Researcher: The target is PTS lactose/cellobiose transporter subunit IIA from Gammaproteobacteria: MDNSEMEGLLIELITNAGEARSCAMQALYTARENKWQEVDECLRQAKQAVREAHKIQTRLIGMDEGEGKVKVTLITVHAQDHLMNALLCLDLAEEIIVLRKEIAVSQ

The starting nanobody, numbered sequentially along its chain, is: QVQLVESGGGLVQAGGSLRLSCAASGFTNPPLVMHWYRQAPGKEREWVAAIVVDSGSTHYADSVKGRFTISRDNAKNTVYLQMNSLKPEDTAVYYCNVAEERGPGGYRQYWGQGTQVTVSA

Predicted structure:
Amino acid sequence: MDNSEMEGLLIELITNAGEARSCAMQALYTARENKWQEVDECLRQAKQAVREAHKIQTRLIGMDEGEGKVKVTLITVHAQDHLMNALLCLDLAEEIIVLRKEIAVSQ
Amino acid sequence: QVQLVESGGGLVQAGGSLRLSCAASGFTNPPLVMHWYRQAPGKEREWVAAIVVDSGSTHYADSVKGRFTISRDNAKNTVYLQMNSLKPEDTAVYYCNVAEERGPGGYRQYWGQGTQVTVSA
Repeated sequence: MDNSEMEGLLIELITNAGEARSCAMQALYTARENKWQEVDECLRQAKQAVREAHKIQTRLIGMDEGEGKVKVTLITVHAQDHLMNALLCLDLAEEIIVLRKEIAVSQ
Repeated sequence: QVQLVESGGGLVQAGGSLRLSCAASGFTNPPLVMHWYRQAPGKEREWVAAIVVDSGSTHYADSVKGRFTISRDNAKNTVYLQMNSLKPEDTAVYYCNVAEERGPGGYRQYWGQGTQVTVSA
């Protein structure tokens, strides 16, 4: 297993996690304008980025084979941080969007 | 608006070389990472190589290591893929991908249209 390929996968993981976060935040900004179709598109894009990040994580788990063959380094921890932050951001964005919809309807 | 334009694809015999280019423009923020991907008929798109803009570090899939070299021209936001010792299995549409920074921990990815590489036996 070449370290270069593993580092490339970790870079891909960070990139897709970051895209999920950016799309989730854009959904929140768009929701301020009550543009609900655009909000839904932002959320779909965020979820797609999460799926891509999850595929990469699954590949990394396969390379480890449950035997610790993948060394835990600062970049692996950093990549996991990005993914966890993006997942939380998306979860919270969806809850906030639900609240915004309720406020808009109650007018 | 962000635009990525790939070029340099074509038909080449096995053992030959090609150099792909991807000209990137229209970014609001500096690109952080540039990638090459490829997709062969009937297969999923696969990652080939990456270059990290800040450090200049390069990363390759095992299938191309030692044969392909990714590089970039900082002045023009252009990324290159030098492909040597080409094999029929390298036949694919090659795509450029650029990740732009969007706030803390945020990114946006952009894709080019792709350029066809065909390696004949």

How does it sit?

Modeller: Every structure and outcome here is computed, not measured. The nanobody lies along a target helix. Its framework residues Tyr37, Trp47, Tyr60, Asp62 and Lys65 meet the acidic stretch from target Asp2 to Glu12. Val33 in CDR1 and His59 in CDR2 rest on target Ile11, while Pro104, Tyr107 and Gln109 in CDR3 cover target Ile14 to Ser22.

Researcher: Would Val33→Ala + Gly105→Gln + Gln109→Val hurt how this binder sticks to the target?

Modeller: Yes, it's predicted to hurt badly, leaving no reliable pose. Val33 covers target Ile11, and Gln109 hydrogen-bonds to target Asn16 and Glu19. Alanine offers less surface and valine's side chain cannot make those bonds, so either loss could matter.

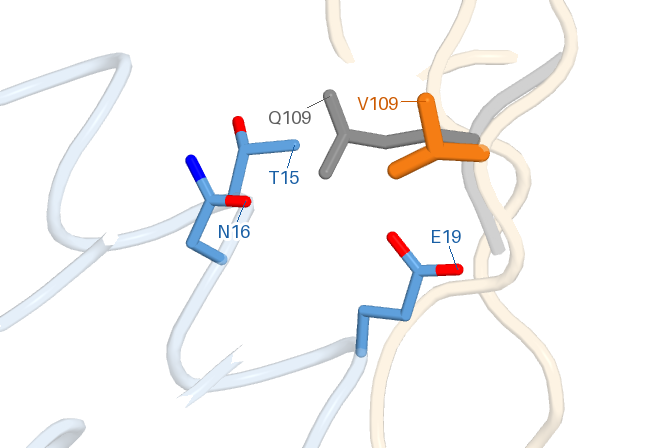
Gln109→Val laid onto the earlier pose by target Thr15, Asn16 and Glu19, with the old side chain gray, the new orange and the target blue. Dashes in these pictures mark polar contacts in a single prediction; the discussion ignores those that don't recur across predictions.

Researcher: Rate Leu32→Tyr + Glu101→Lys: helps, hurts, or neutral?

Modeller: Helps, by prediction, and this becomes the running best. In CDR1, Leu32 has no lasting contact, whereas tyrosine grazes target Ile11, Ile14 and Thr15. Position 101 in CDR3 stays off the target, though a positive charge may suit so acidic a partner. Either change could be responsible.

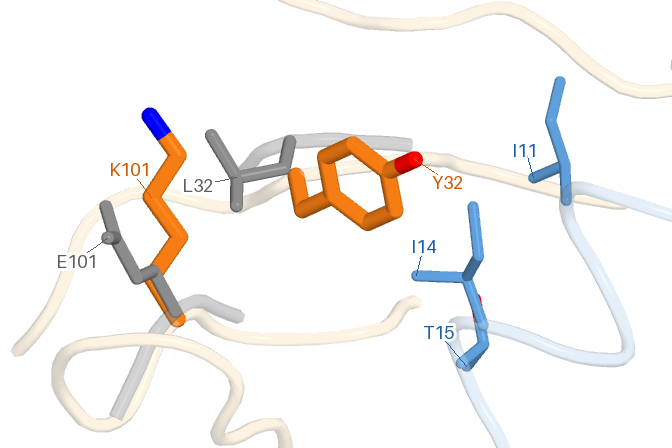
Leu32→Tyr + Glu101→Lys, with target Ile11, Ile14 and Thr15.

Researcher: Can you tell me whether Gly106→Ser + Arg108→Asn + Gln109→Ser improves or worsens binding?

Modeller: It's predicted to worsen it greatly, with no dependable pose. Gly106 and Arg108 touch the target only lightly, but serine at 109 is probably too short to span target Asn16 and Glu19.

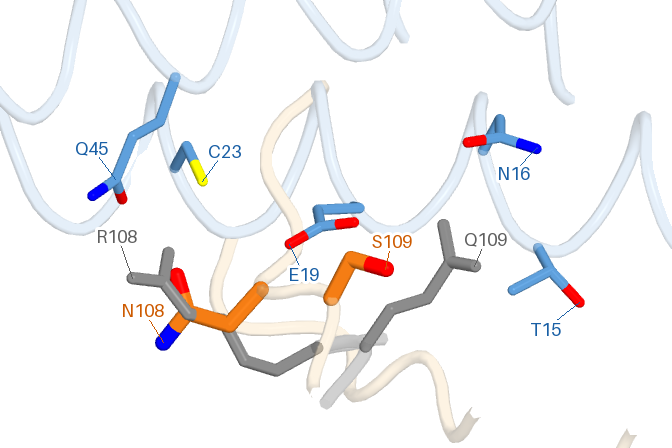
Gln109→Ser + Arg108→Asn laid onto the earlier pose, by target Thr15, Asn16, Glu19, Cys23 and Gln45.

Researcher: Would Pro31→Ile + His35→Met + Arg102→Gln hurt?

Modeller: No, it should help, actually, and these changes join the running best. Position 31 stays clear of the target, 35 still brushes target Ile11, Glu12 and Thr15, and 102 still skims target Ser22. Flexible, nonpolar methionine may suit the Ile11 surface, but the contacts don't explain the gain.

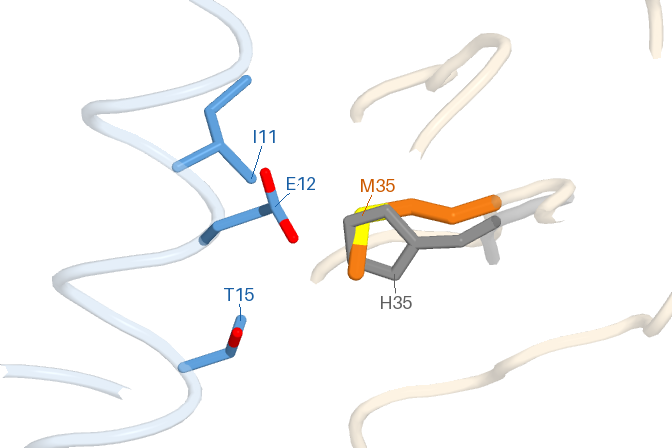
His35→Met, with target Ile11, Glu12 and Thr15.

Researcher: Rate Ala99→His + Gln102→Tyr.

Modeller: Hurts heavily, in the model. Histidine lies against target Thr15 as alanine does, and tyrosine adds a faint touch on target Gln26. However, binder Gln109 loses its hold on target Thr15 and Asn16, which suggests the larger residue at 99 crowds it.

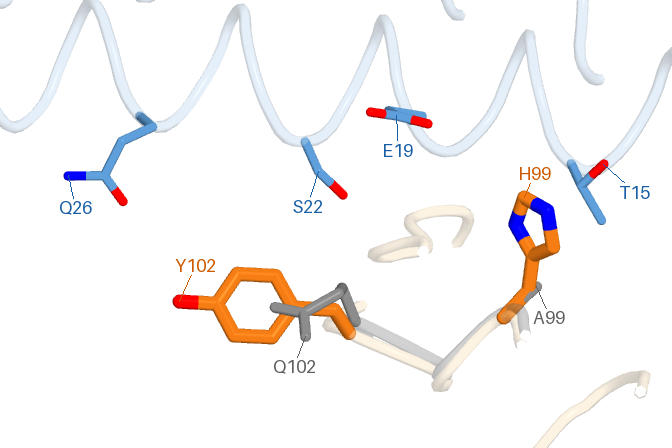
Ala99→His + Gln102→Tyr, with target Thr15, Glu19, Ser22 and Gln26.

Researcher: Does Arg108→Gln + Gln109→Val improve or worsen binding?

Modeller: Worsens it, as computed. Position 108 gives up light contacts with target Cys23, Gln26 and Gln45. Valine still meets target Glu19, but the hydrogen bonds are gone, and both it and binder Tyr107 lose their packing against target Thr15.

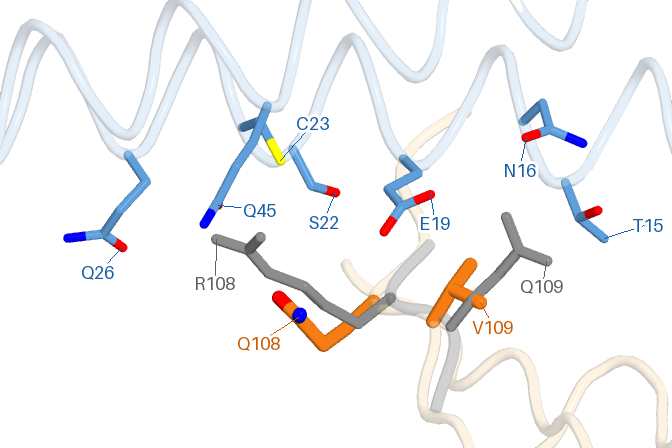
Gln109→Val + Arg108→Gln, with target Thr15, Asn16, Glu19, Ser22, Cys23, Gln26 and Gln45.

Researcher: Would Val33→Ile + Gly106→Ile hurt?

Modeller: Yes, it's predicted to hurt a lot. Ile33 still covers target Ile11, and Ile106 presses on target Arg21 and Ser22, which glycine only grazes. Despite new hydrogen bonds elsewhere, binder Pro104 loses its backbone bond to Arg21 and Ala99 leaves target Thr15. The bulk may displace the loop.

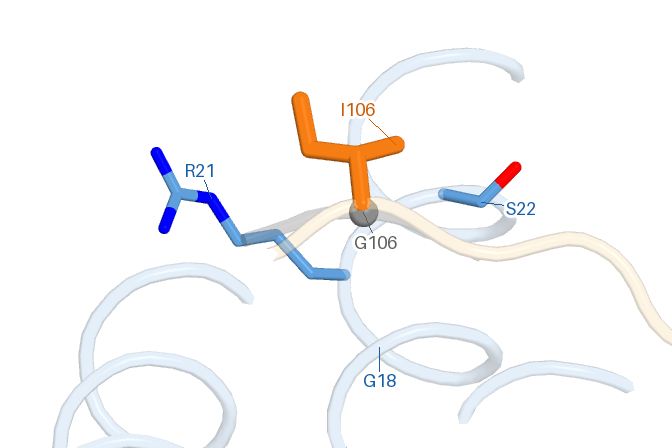
Gly106→Ile, with target Gly18, Arg21 and Ser22.

Researcher: Rate His59→Asn + Tyr107→Thr + Gln109→Tyr.

Modeller: Hurts severely in the prediction, and no trustworthy pose emerges. His59 bonds to target Glu7, Gln109 bonds to target Asn16 and Glu19, and Tyr107 lies over target Ile14, Thr15 and Gly18. Glycine leaves room on a helix for a ring, which threonine probably cannot fill.

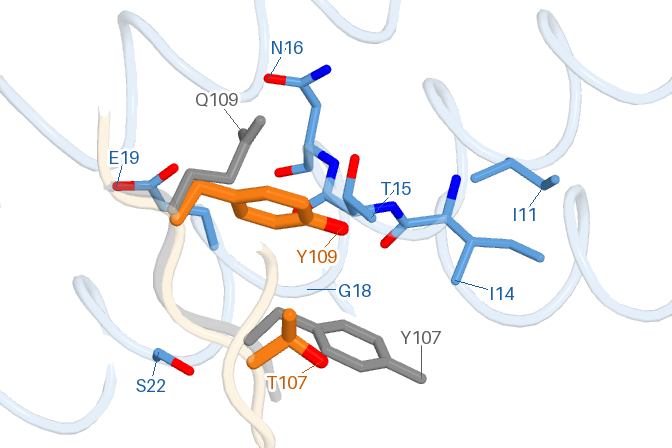
Tyr107→Thr + Gln109→Tyr laid onto the earlier pose, along target Ile11 to Ser22.

Researcher: Can you tell me whether Gly105→Pro + Gly106→Asn + Tyr107→Pro improves or worsens binding?

Modeller: It's expected to worsen it sharply. Pro105 leaves the target, Asn106 drifts toward target Met25 and Tyr29, and Pro107 keeps just the backbone bond to target Ser22. The ring's packing is gone, and the rigid prolines probably reshape the loop.

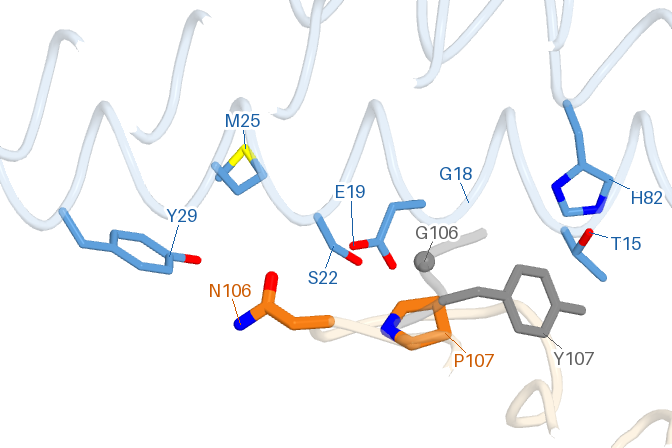
Tyr107→Pro + Gly106→Asn, with target Thr15, Gly18, Glu19, Ser22, Met25, Tyr29 and His82.

Researcher: Would Tyr32→Leu + Gly105→Gln + Gln109→Thr hurt?

Modeller: Yes, a large loss is predicted. In the running best, Tyr32 sits against target Ile14 and Thr15, and leucine loses both. The shorter Thr109 bonds to target Glu19 but misses Asn16. Gln105 leans on target Arg21, while binder Pro104 loses its bond there.

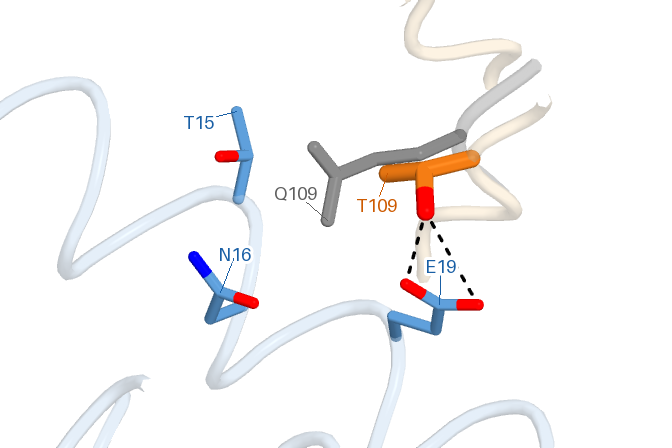
Gln109→Thr, with target Thr15, Asn16 and Glu19.

Researcher: Rate Met35→Tyr + Tyr107→Lys + Gln109→Ser.

Modeller: Hurts greatly, by prediction, with no settled pose. A ring enters beside target Glu12, lysine replaces the flat surface over target Gly18, and serine shortens the reach toward target Asn16. Their effects can't be separated.

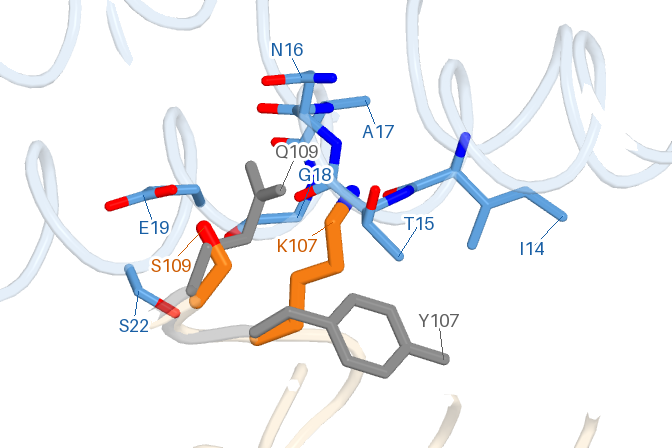
Tyr107→Lys + Gln109→Ser laid onto the earlier pose, along target Ile14 to Ser22.

Researcher: Does Tyr32→Pro + Pro104→Ser + Gly106→Asp improve or worsen binding?

Modeller: Worsens it considerably, in the model. Asp106 gains a salt bridge to target Arg21, but Ser104 loses the backbone bond to it. Both Pro32 and binder Tyr107 come off target Ile14, so the new charge pair apparently cannot make up for the lost contacts.

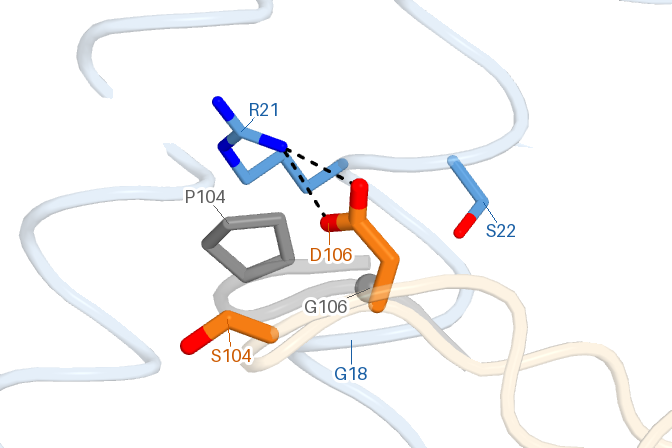
Gly106→Asp + Pro104→Ser, with target Gly18, Arg21 and Ser22.

Researcher: Would Met35→Gln + Val52→Ile + Gln109→Arg hurt?

Modeller: Yes, it's predicted to hurt. Ile52 in CDR2 sits more firmly on target Ile11, while Gln35 slips off target Thr15. Arginine keeps the bond to target Asn16, but bonds to target Glu19 only through backbone and forms no salt bridge. Opposite charges evidently don't guarantee a good fit.

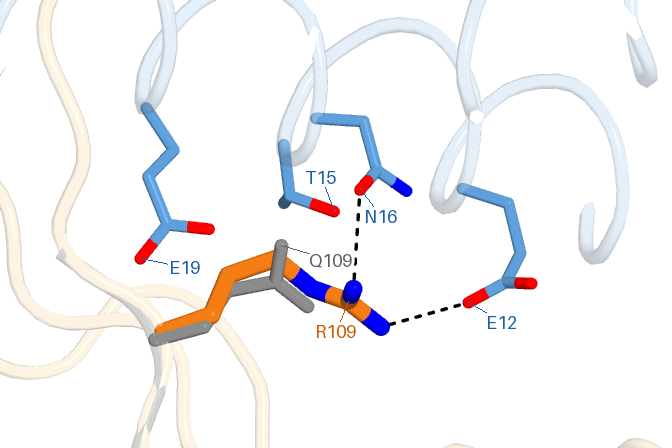
Gln109→Arg, with target Glu12, Thr15, Asn16 and Glu19.

Researcher: Rate Tyr32→Ile + Met35→Tyr + Pro104→Glu.

Modeller: Hurts badly, as computed. Tyr35 gains packing and a hydrogen bond at target Thr15, and Glu104 keeps the backbone bond to target Arg21. But Ile32 loses contact, binder Ala99 leaves Thr15, and His59 loses its bond to target Glu7. The new ring may push its neighbours aside.

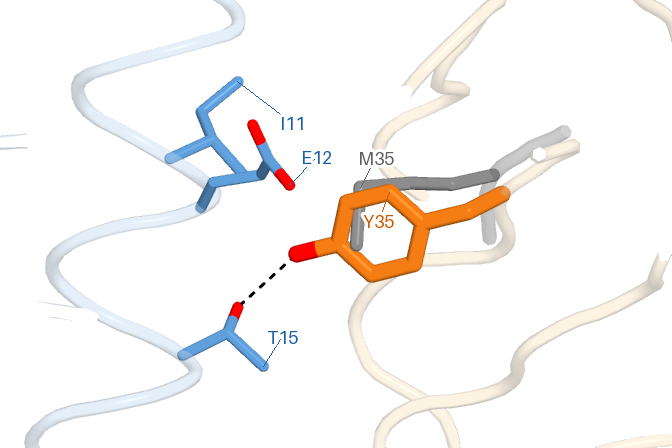
Met35→Tyr, with target Ile11, Glu12 and Thr15.

Researcher: Can you tell me whether His59→Leu + Gly106→Asp + Tyr107→Asn improves or worsens binding?

Modeller: It's predicted to worsen it drastically, without a reliable pose. Leucine cannot hydrogen-bond to target Glu7, and small, polar asparagine is a poor cover for target Ile14. Both ends of the interface probably loosen.

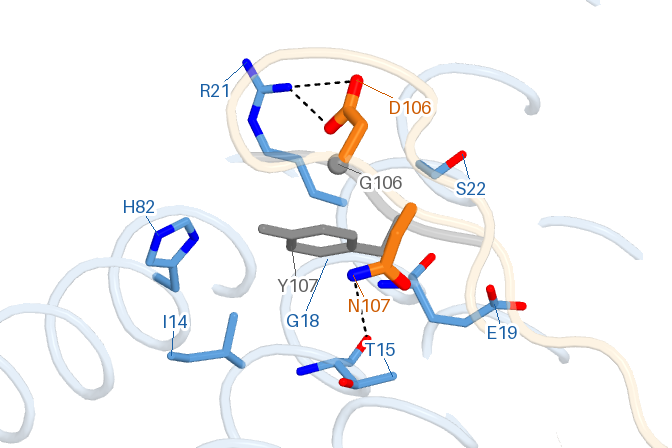
Tyr107→Asn + Gly106→Asp laid onto the earlier pose, by target Ile14 to Ser22 and His82.

Researcher: Would Tyr32→Ile + Met35→His hurt?

Modeller: Yes, it's expected to hurt a great deal. Histidine makes the same light contacts as methionine, while Ile32 loses target Ile14 and Thr15. That points toward the missing tyrosine, though neither change is isolated.

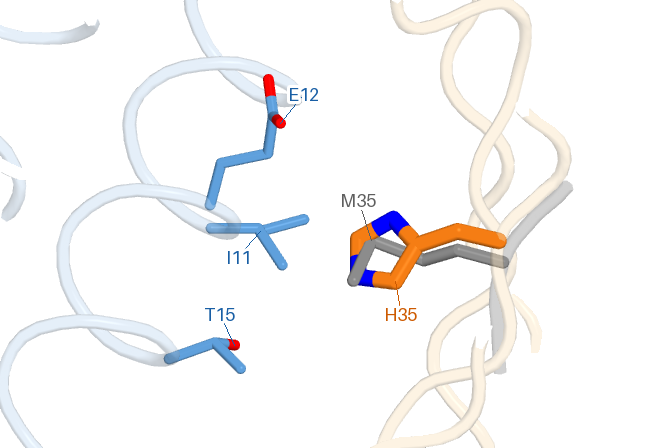
Met35→His, with target Ile11, Glu12 and Thr15.

Researcher: Rate Val33→Ile + Gly106→Glu.

Modeller: Hurts, in the prediction. Ile33 keeps target Ile11 and Glu106 forms a salt bridge to target Arg21, but binder Tyr107 leaves target Thr15 and Trp47 leaves target Glu5. The loss is smaller than with Val33→Ile + Gly106→Ile, so glutamate seems to suit Arg21 better than isoleucine does.

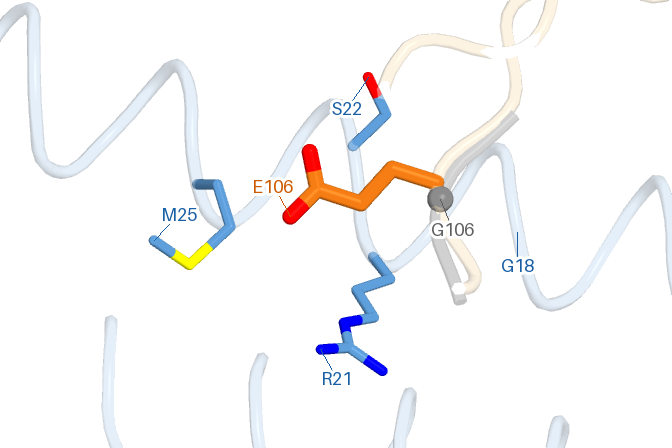
Gly106→Glu, with target Gly18, Arg21, Ser22 and Met25.

Researcher: Does Val52→Phe + Pro104→Arg improve or worsen binding?

Modeller: Worsens it, by prediction. Arg104 preserves the backbone bond to target Arg21, though it brings like charges together. Phe52 settles onto target Ile11, but binder Val33 loses that contact and Trp47 comes off target Glu5 and Glu12, suggesting crowding.

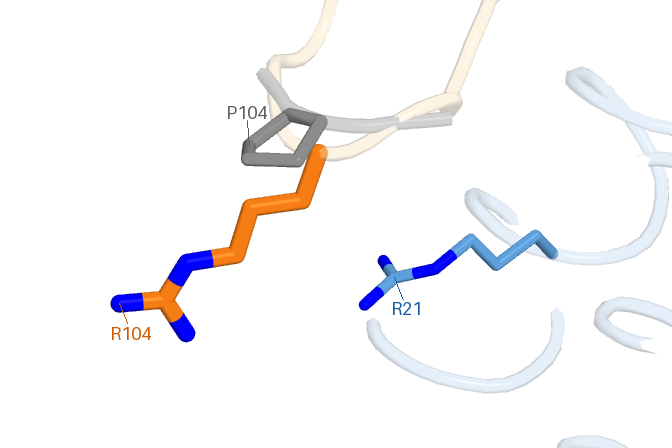
Pro104→Arg, with target Arg21.

Researcher: Would Gly106→Asp + Tyr107→Pro hurt?

Modeller: Yes, it's predicted to hurt heavily. Asp106 pairs with target Arg21, and proline still meets target Ile14 and Thr15. But position 107 trades its backbone bonds to target Gly18 and Ser22 for one to Glu19, and binder Pro104 loses Arg21. The loop appears to slip out of register.

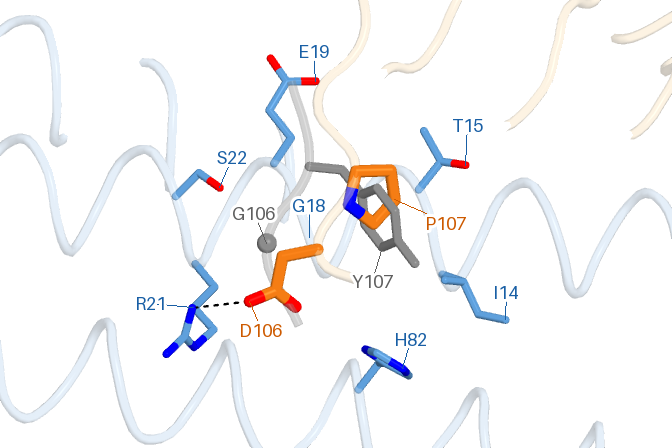
Tyr107→Pro + Gly106→Asp, with target Ile14 to Ser22 and His82.

Researcher: Which design comes out best?

Modeller: The one carrying Pro31→Ile + Leu32→Tyr + His35→Met + Glu101→Lys + Arg102→Gln. It is predicted to bind far better than the start, with a confidently modelled interface. Its sequence is: QVQLVESGGGLVQAGGSLRLSCAASGFTNPIYVMMWYRQAPGKEREWVAAIVVDSGSTHYADSVKGRFTISRDNAKNTVYLQMNSLKPEDTAVYYCNVAEKQGPGGYRQYWGQGTQVTVSA

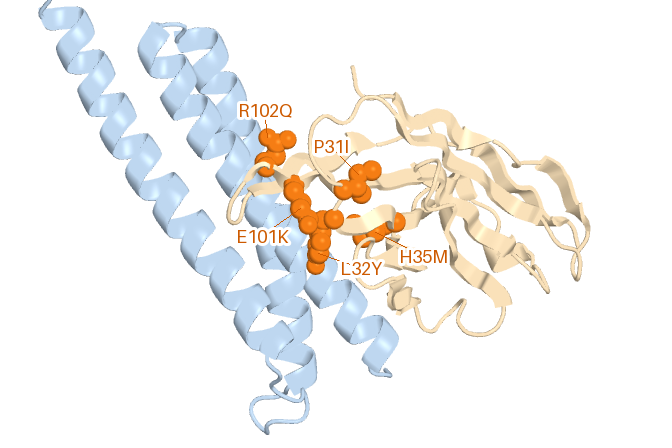
The whole final complex, target pale blue and binder pale orange, with side chains that differ from the start as orange spheres.

Researcher: What does this target want from a binder?

Modeller: Every mutant combines changes, so single positions are judged by inference. The predictions favor tyrosines at binder 32 and 107 over target Ile14 and Thr15, with Tyr107 also covering Gly18 and bonding through its backbone. They favor glutamine at 109, whose amide spans target Asn16 and Glu19, and histidine at 59 against target Glu7. Binder Tyr37, Trp47, Tyr60, Asp62 and Lys65 hold the acidic end, though no mutant varies them.

Around these, the predictions favor modest side chains: Val33, Met35 and Val52 near target Ile11, Ala99 on target Thr15, and Gly105 and Gly106 beside Pro104's backbone bond to target Arg21. They disfavor added bulk at those sites, prolines at 105 or 107, and any new contact, even a salt bridge, that comes at the cost of the existing fit along the helix.